Side-chain changes in a minibinder against a bacterial thermal regulator

Target, the bacterial lineage-specific thermal regulator protein: MATENLEKEMNRGFLQLVILIVLETPMYGYMMMKNMQEKGAVIEESTLYPLMRRLESQGLLTSRWDTSENKARKYYQITEEGKVVRDKLADIVRKQFMLVEKLKGGDIK

Starting design, an 86-residue minibinder: SRPRKVFSEAQKERIKVLAKRLLERLKEKGYIDEDELKAVIRGADGLVDDGLANDVLDFIQEFTGLSEEFLKKVDPAYSEIEAIVQ

Predicted starting complex, target first:
Amino acid sequence: MATENLEKEMNRGFLQLVILIVLETPMYGYMMMKNMQEKGAVIEESTLYPLMRRLESQGLLTSRWDTSENKARKYYQITEEGKVVRDKLADIVRKQFMLVEKLKGGDIK
Amino acid sequence: SRPRKVFSEAQKERIKVLAKRLLERLKEKGYIDEDELKAVIRGADGLVDDGLANDVLDFIQEFTGLSEEFLKKVDPAYSEIEAIVQ
């Protein structure tokens, strides 16, 4: 219980990076969830949705309607600005990992 | 900026019931499968519990990928939720 709450707090920024990585390929929300589950990620739908809206409002995601099926579906995809941000966030995650390892023992193996 | 609407517990439960009805109708008509039904219900319930009931209809559209126009035709529950959250 306490660990789950702390994990959610830690993961908010990380999950935004994950979304930007996954949405290099256009997907609608459920499709994205299935893709992440196949790769072993676990995320609650109610957590994912606000992050997607935030990223779109910041111009890092875009959306379009696709009518190639018998019904219209809304797909999300990373923007060019989003790719710049994605790459910066990936570097931040890498640096954070290295900091944790340094503090634990001072040496990287 | 306009404050977000606050809902009573009765309104929250009504929104959850209506969202489930809409989504069950989508599954019944073959537009989503059982796994998607469960996922979208969980998401809608979670949004309501987190104080984001205003966002339930947009969430349903965006997560299933189905348009407002389409969802309104599937079941009256869409418009009933809309009336509560407006």

The site on the target combines helical residues (Gly29, Tyr30, Glu45, Ser46, Leu48, Tyr49, Met52, Arg53), strand residues (Trp65, Arg73, Lys74, Tyr76) and loop residues (Glu44, Lys71, Ala72). The binder meets it mainly with helices 2 and 3 and nearby loops. All structures and all verdicts on binding are computed, not measured. Each step changes the template, the best binder so far, and is compared with it.

Step 1, p.Leu52Glu/p.Leu66Ala, scores level with the template, which is kept. Leu52 in helix 3 only grazes target Pro50, and glutamate makes no steady contact. Loop residue Leu66 brushes target Trp65, Lys71, Ala72 and Arg73, while alanine reaches only Trp65. Such light contacts appear dispensable.

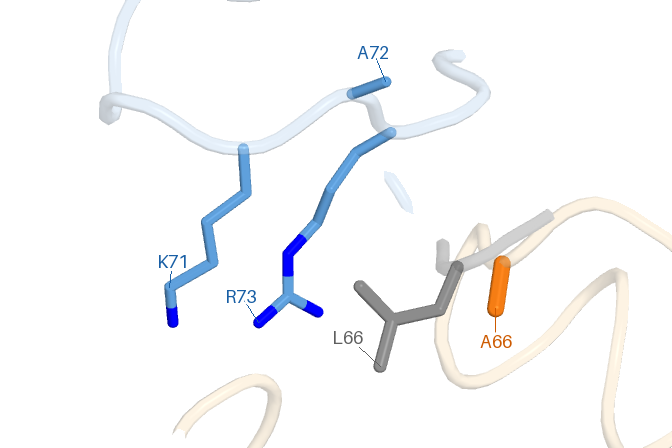
The p.Leu66Ala change beside target Lys71, Ala72 and Arg73, with the old side chain gray, the new one orange and target residues blue. These views use one predicted model apiece and draw its polar contacts as dashes; the text counts only contacts that most of the models share.

In step 2, p.Glu36Gln/p.Gly65Pro underperforms severely in silico. No reliable pose emerges. In the template, Glu36 of helix 2 rests on target Tyr30, and loop residue Gly65 forms a backbone hydrogen bond with target Lys74. Proline restricts the backbone and lacks an amide hydrogen, so it may disrupt that pairing, though neither change is isolated.

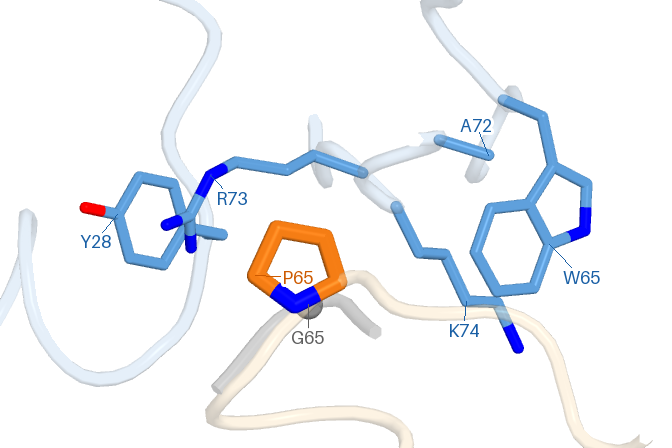
The p.Gly65Pro change, overlaid on the template pose, near target Trp65, Arg73 and Lys74.

Step 3, p.Asp58Leu, scores about the same as the template and is not retained. Asp58 in helix 3 skims target Tyr49 and Arg53, whereas leucine packs against Tyr49. The added nonpolar contact brings no evident gain.

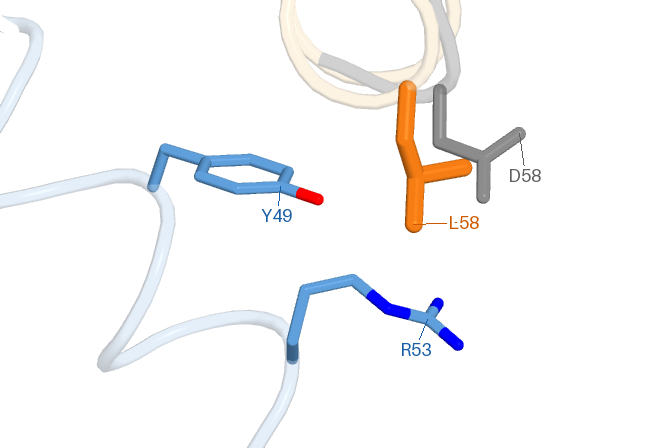
The p.Asp58Leu change beside target Tyr49 and Arg53.

With p.Glu36Phe, step 4 scores below the template. Its placement is uncertain, so new contacts cannot be read. A rigid ring may fit against target Tyr30 less well than the flexible, charged glutamate.

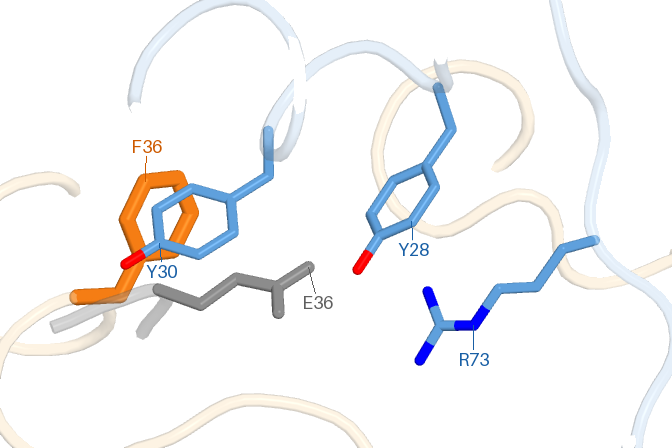
The p.Glu36Phe change, overlaid on the template pose, near target Tyr28, Tyr30 and Arg73.

Step 5, p.Gly46Lys, outperforms the template in silico and replaces it. Gly46 in helix 2 hardly reaches target Ser46, but lysine packs against it. Binder Asp58 settles onto target Tyr49, while some contacts with target Gly29, Leu48 and Tyr49 lapse elsewhere. Lysine plausibly helps through its reach, its greater helix propensity and its charge near target Glu44.

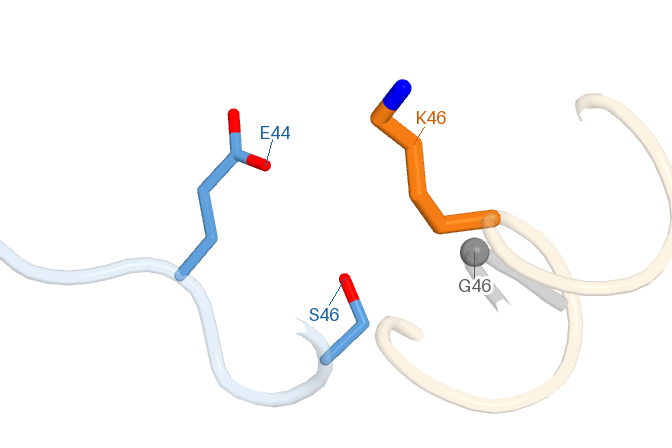
The p.Gly46Lys change beside target Glu44 and Ser46.

Step 6 introduces p.Ser67Tyr and scores below the template. Serine and tyrosine at this loop position both lie against target Trp65, so the contacts do not explain the decline.

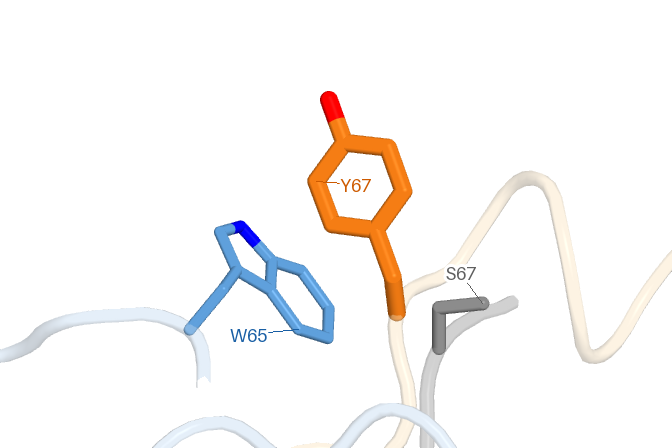
The p.Ser67Tyr change beside target Trp65.

In step 7, p.Arg42Tyr/p.Phe59Tyr/p.Ser67Phe scores far below the template. The binder has no dependable pose. Tyrosine cannot reproduce the salt bridge from Arg42 in helix 2 to target Glu45. The other changes add a hydroxyl where Phe59 of helix 3 packs on target Glu45 and Tyr49, and a ring beside target Trp65. Any could contribute.

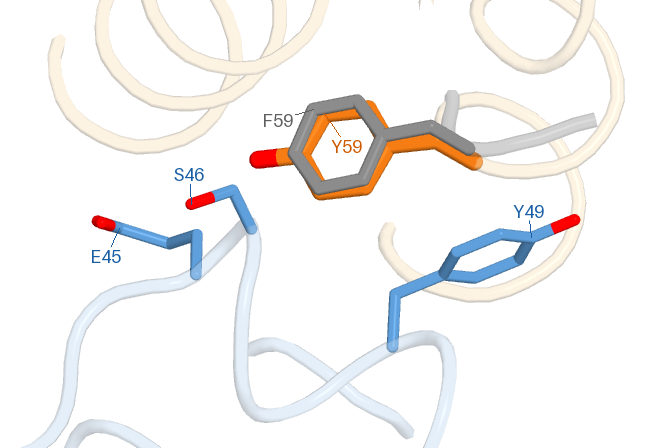
The p.Phe59Tyr change beside target Glu45, Ser46 and Tyr49.

Step 8, p.Tyr31Asp/p.Asp35Lys, ties with the template, which stays. Like tyrosine, aspartate at loop position 31 contacts target Lys71 and keeps a backbone hydrogen bond with target Arg73. It also forms a salt bridge with Lys71, to no net benefit. Position 35 in helix 2 only grazes target Tyr30 with either residue.

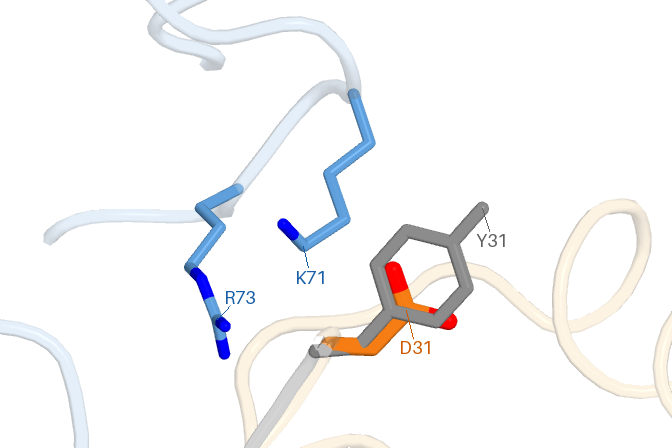
The p.Tyr31Asp change beside target Lys71 and Arg73.

For p.Leu47Ser/p.Leu66Tyr/p.Ser67Ile, step 9 scores far below the template. No pose can be trusted. Serine shortens the helix 2 side chain that lay on target Ser46, while bulkier residues enter the loop facing target Trp65, Lys71 and Arg73. Lost packing and crowding are both possible causes.

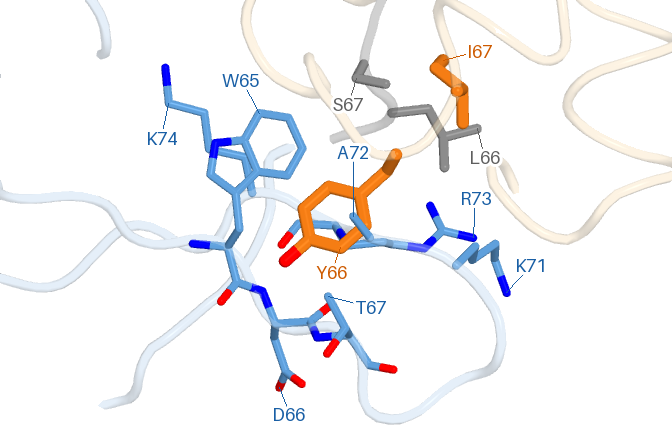
The p.Leu66Tyr/p.Ser67Ile changes, overlaid on the template pose, near target Trp65, Lys71 and Arg73.

Step 10, p.Asp33Tyr/p.Phe59Val, underperforms heavily in silico. Its orientation is unresolved. Loop residue Asp33 is only in glancing contact with target Tyr30, whereas Phe59 lies on target Glu45 and Tyr49. Removing that ring is the likelier cause, although the pair is not separated.

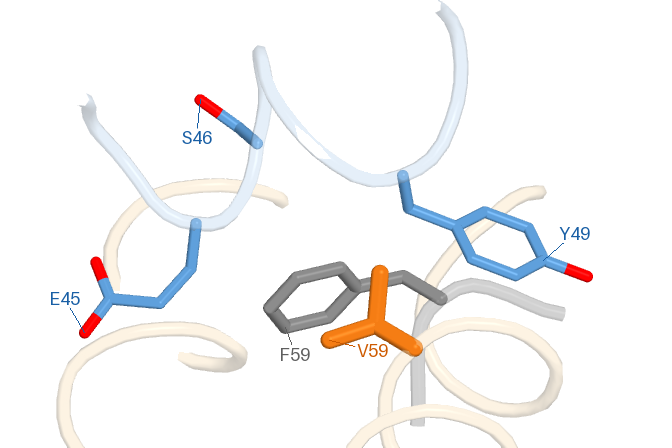
The p.Phe59Val change beside target Glu45, Ser46 and Tyr49.

Step 11 makes p.Glu62Asp/p.Ser67Ala and scores below the template. Glu62 in helix 3 packs on target Tyr49 and hydrogen-bonds to target Tyr76. Aspartate keeps both and adds a backbone bond to target Gly29 and a salt bridge to target Lys74. Ala67 still meets target Trp65, but binder Asp58 loses its packing on Tyr49. More polar contacts thus need not improve predicted binding.

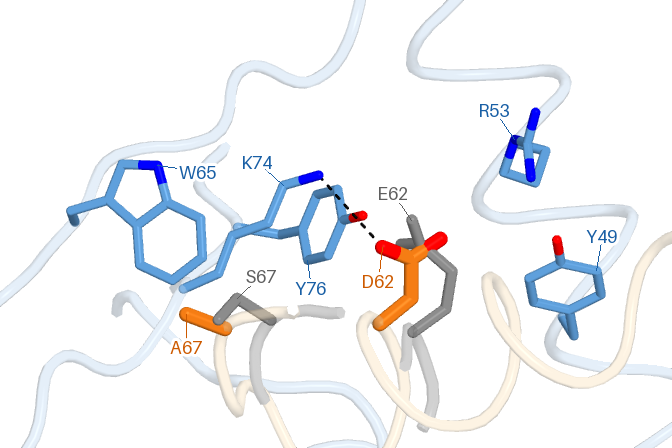
The p.Glu62Asp/p.Ser67Ala changes near target Tyr49, Trp65, Lys74 and Tyr76.

In step 12, p.Leu66Ile scores on a par with the template and is set aside. Leu66 now packs on target Lys71 and Arg73, while isoleucine merely brushes target Trp65 and Ala72. As in step 1, this side chain seems to contribute little.

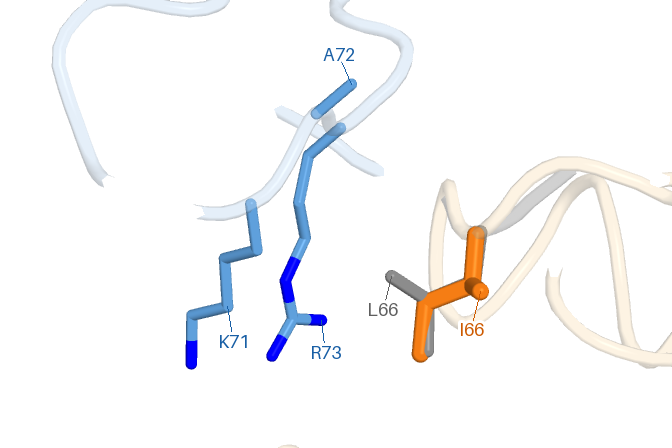
The p.Leu66Ile change beside target Lys71, Ala72 and Arg73.

Step 13, p.Ile32Phe/p.Leu66Ala/p.Ser67Ile, scores far below the template. The model cannot place it with confidence. Because Ala66 is tolerated in step 1, suspicion falls on the ring replacing loop residue Ile32, which grazed target Arg73, or on the branched side chain beside target Trp65.

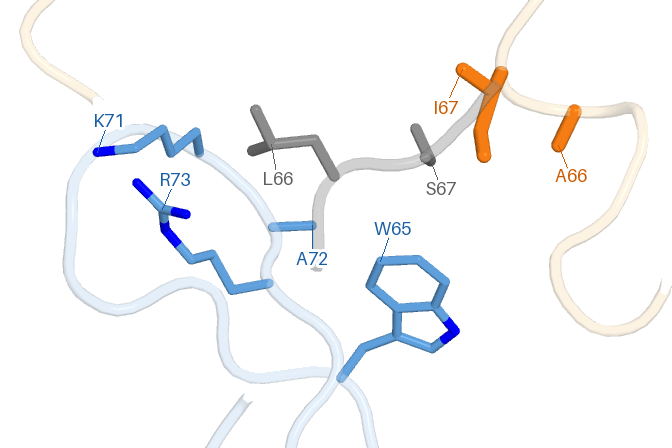
The p.Leu66Ala/p.Ser67Ile changes, overlaid on the template pose, near target Trp65, Lys71 and Arg73.

Step 14, p.Glu62Phe/p.Phe70Glu/p.Ser79Asp, outperforms the template by a wide margin in silico and succeeds it. Phe62 gives up the hydrogen bond to target Tyr76 but packs among target Gly29, Leu48, Tyr49, Met52 and Tyr76, with a backbone bond to Gly29. Position 70 in helix 4 loses contact with target Lys71, and position 79 in helix 5 has no steady contact before or after. Filling the largely nonpolar pocket is the likeliest explanation, though the changes arrive together.

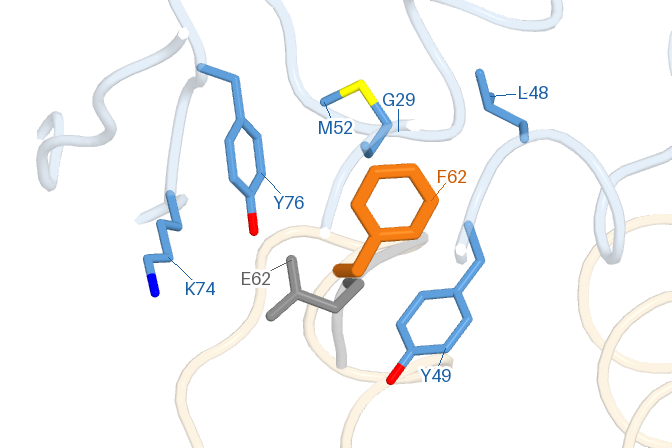
The p.Glu62Phe change among target Gly29, Leu48, Tyr49, Met52 and Tyr76.

With p.Glu36Gln/p.Phe62Met/p.Gly65Tyr, step 15 underperforms sharply in silico. Gln36 still rests on target Tyr30. Met62 packs only on target Tyr49 and Tyr76, and its backbone bond moves from target Gly29 to Tyr30, which binder Phe63 no longer bonds. Tyr65 contacts target Tyr28, Tyr30 and Arg73 but loses the backbone bond to target Lys74. The shifts suggest that a side chain at position 65 displaces the backbone.

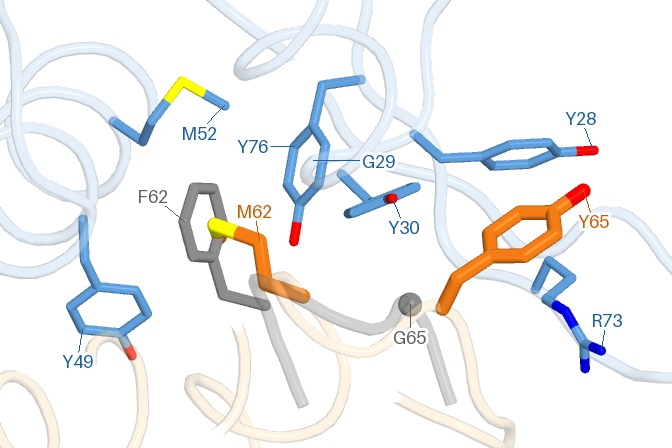
The p.Phe62Met/p.Gly65Tyr changes near target Tyr28, Tyr30, Tyr49, Arg73 and Tyr76.

Step 16, p.Asp50Gln/p.Phe62Met, scores above the template and takes its place. Met62 keeps the backbone bond to target Gly29 and packs on target Tyr49, Met52, Arg53 and Tyr76, while binder Phe63 takes over contact with target Leu48. In helix 2, Gln50 grazes target Ser46 where aspartate had no steady contact, and Lys46 gains a salt bridge to target Glu44. Flexible packing or removal of a negative charge could each help. Methionine alone therefore seems unlikely to explain step 15.

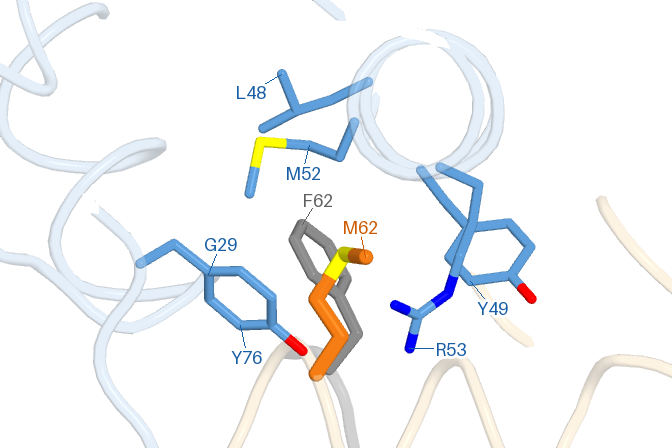
The p.Phe62Met change among target Gly29, Leu48, Tyr49, Met52, Arg53 and Tyr76.

In step 17, p.Glu36Asp/p.Arg42Val/p.Asp55Tyr scores far below the template. Asp36 adds a hydrogen bond to target Tyr30 and a salt bridge to target Lys34, and Tyr55 in helix 3 extends its packing from target Tyr49 to Arg53. However, Val42 loses the salt bridge to target Glu45, and binder Tyr31 loses its backbone bond with target Arg73. These losses may outweigh the gains.

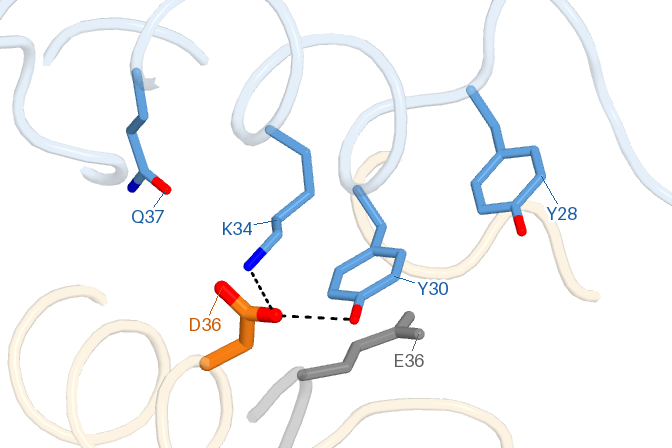
The p.Glu36Asp change near target Tyr28, Tyr30, Lys34 and Gln37.

Step 18, p.Phe59Asn, underperforms markedly in silico. Asparagine still touches target Tyr49 but no longer packs on target Glu45. Together with the tyrosine and valine variants, this single change suggests that the position needs the shape and nonpolar character of phenylalanine.

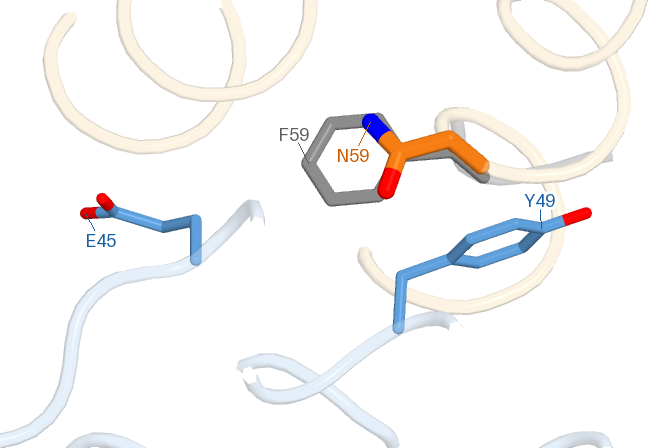
The p.Phe59Asn change beside target Glu45 and Tyr49.

The best design is that of step 16, p.Gly46Lys/p.Asp50Gln/p.Glu62Met/p.Phe70Glu/p.Ser79Asp relative to the start. It scores far above the starting design and has a confidently predicted interface.

Final design: SRPRKVFSEAQKERIKVLAKRLLERLKEKGYIDEDELKAVIRGADKLVDQGLANDVLDFIQMFTGLSEEELKKVDPAYDEIEAIVQ

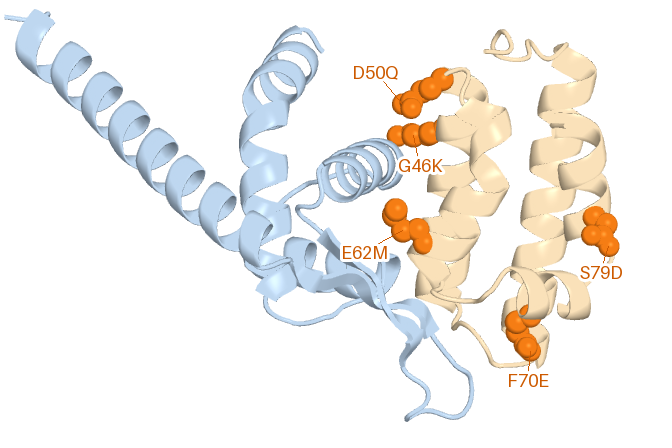
The final complex, with the target pale blue, the binder pale orange and side chains that differ from the start as orange spheres.

For this target, the predictions favor a nonpolar core on binder helix 3. Phe59 covers target Glu45 and Tyr49, methionine or phenylalanine at position 62 packs among target Tyr49, Met52 and Tyr76, and Phe63, never varied, lies on target Gly29 and Leu48. Backbone bonds involving binder positions 62 to 65 tie this segment to target Gly29, Tyr30, Arg73 and Lys74. On helix 2, the predictions favor long, positive side chains, with Arg42 facing target Glu45 and Lys46 facing target Glu44, and they favor keeping Glu36 against target Tyr30.

Binder positions 31, 58 and 66 tolerate the modest exploration made in the level-scoring steps. The predictions argue against replacing Phe59, enlarging Ser67 beside target Trp65, or placing phenylalanine at position 36. They also discourage replacing Arg42 or Gly65, although that evidence comes only from combined changes.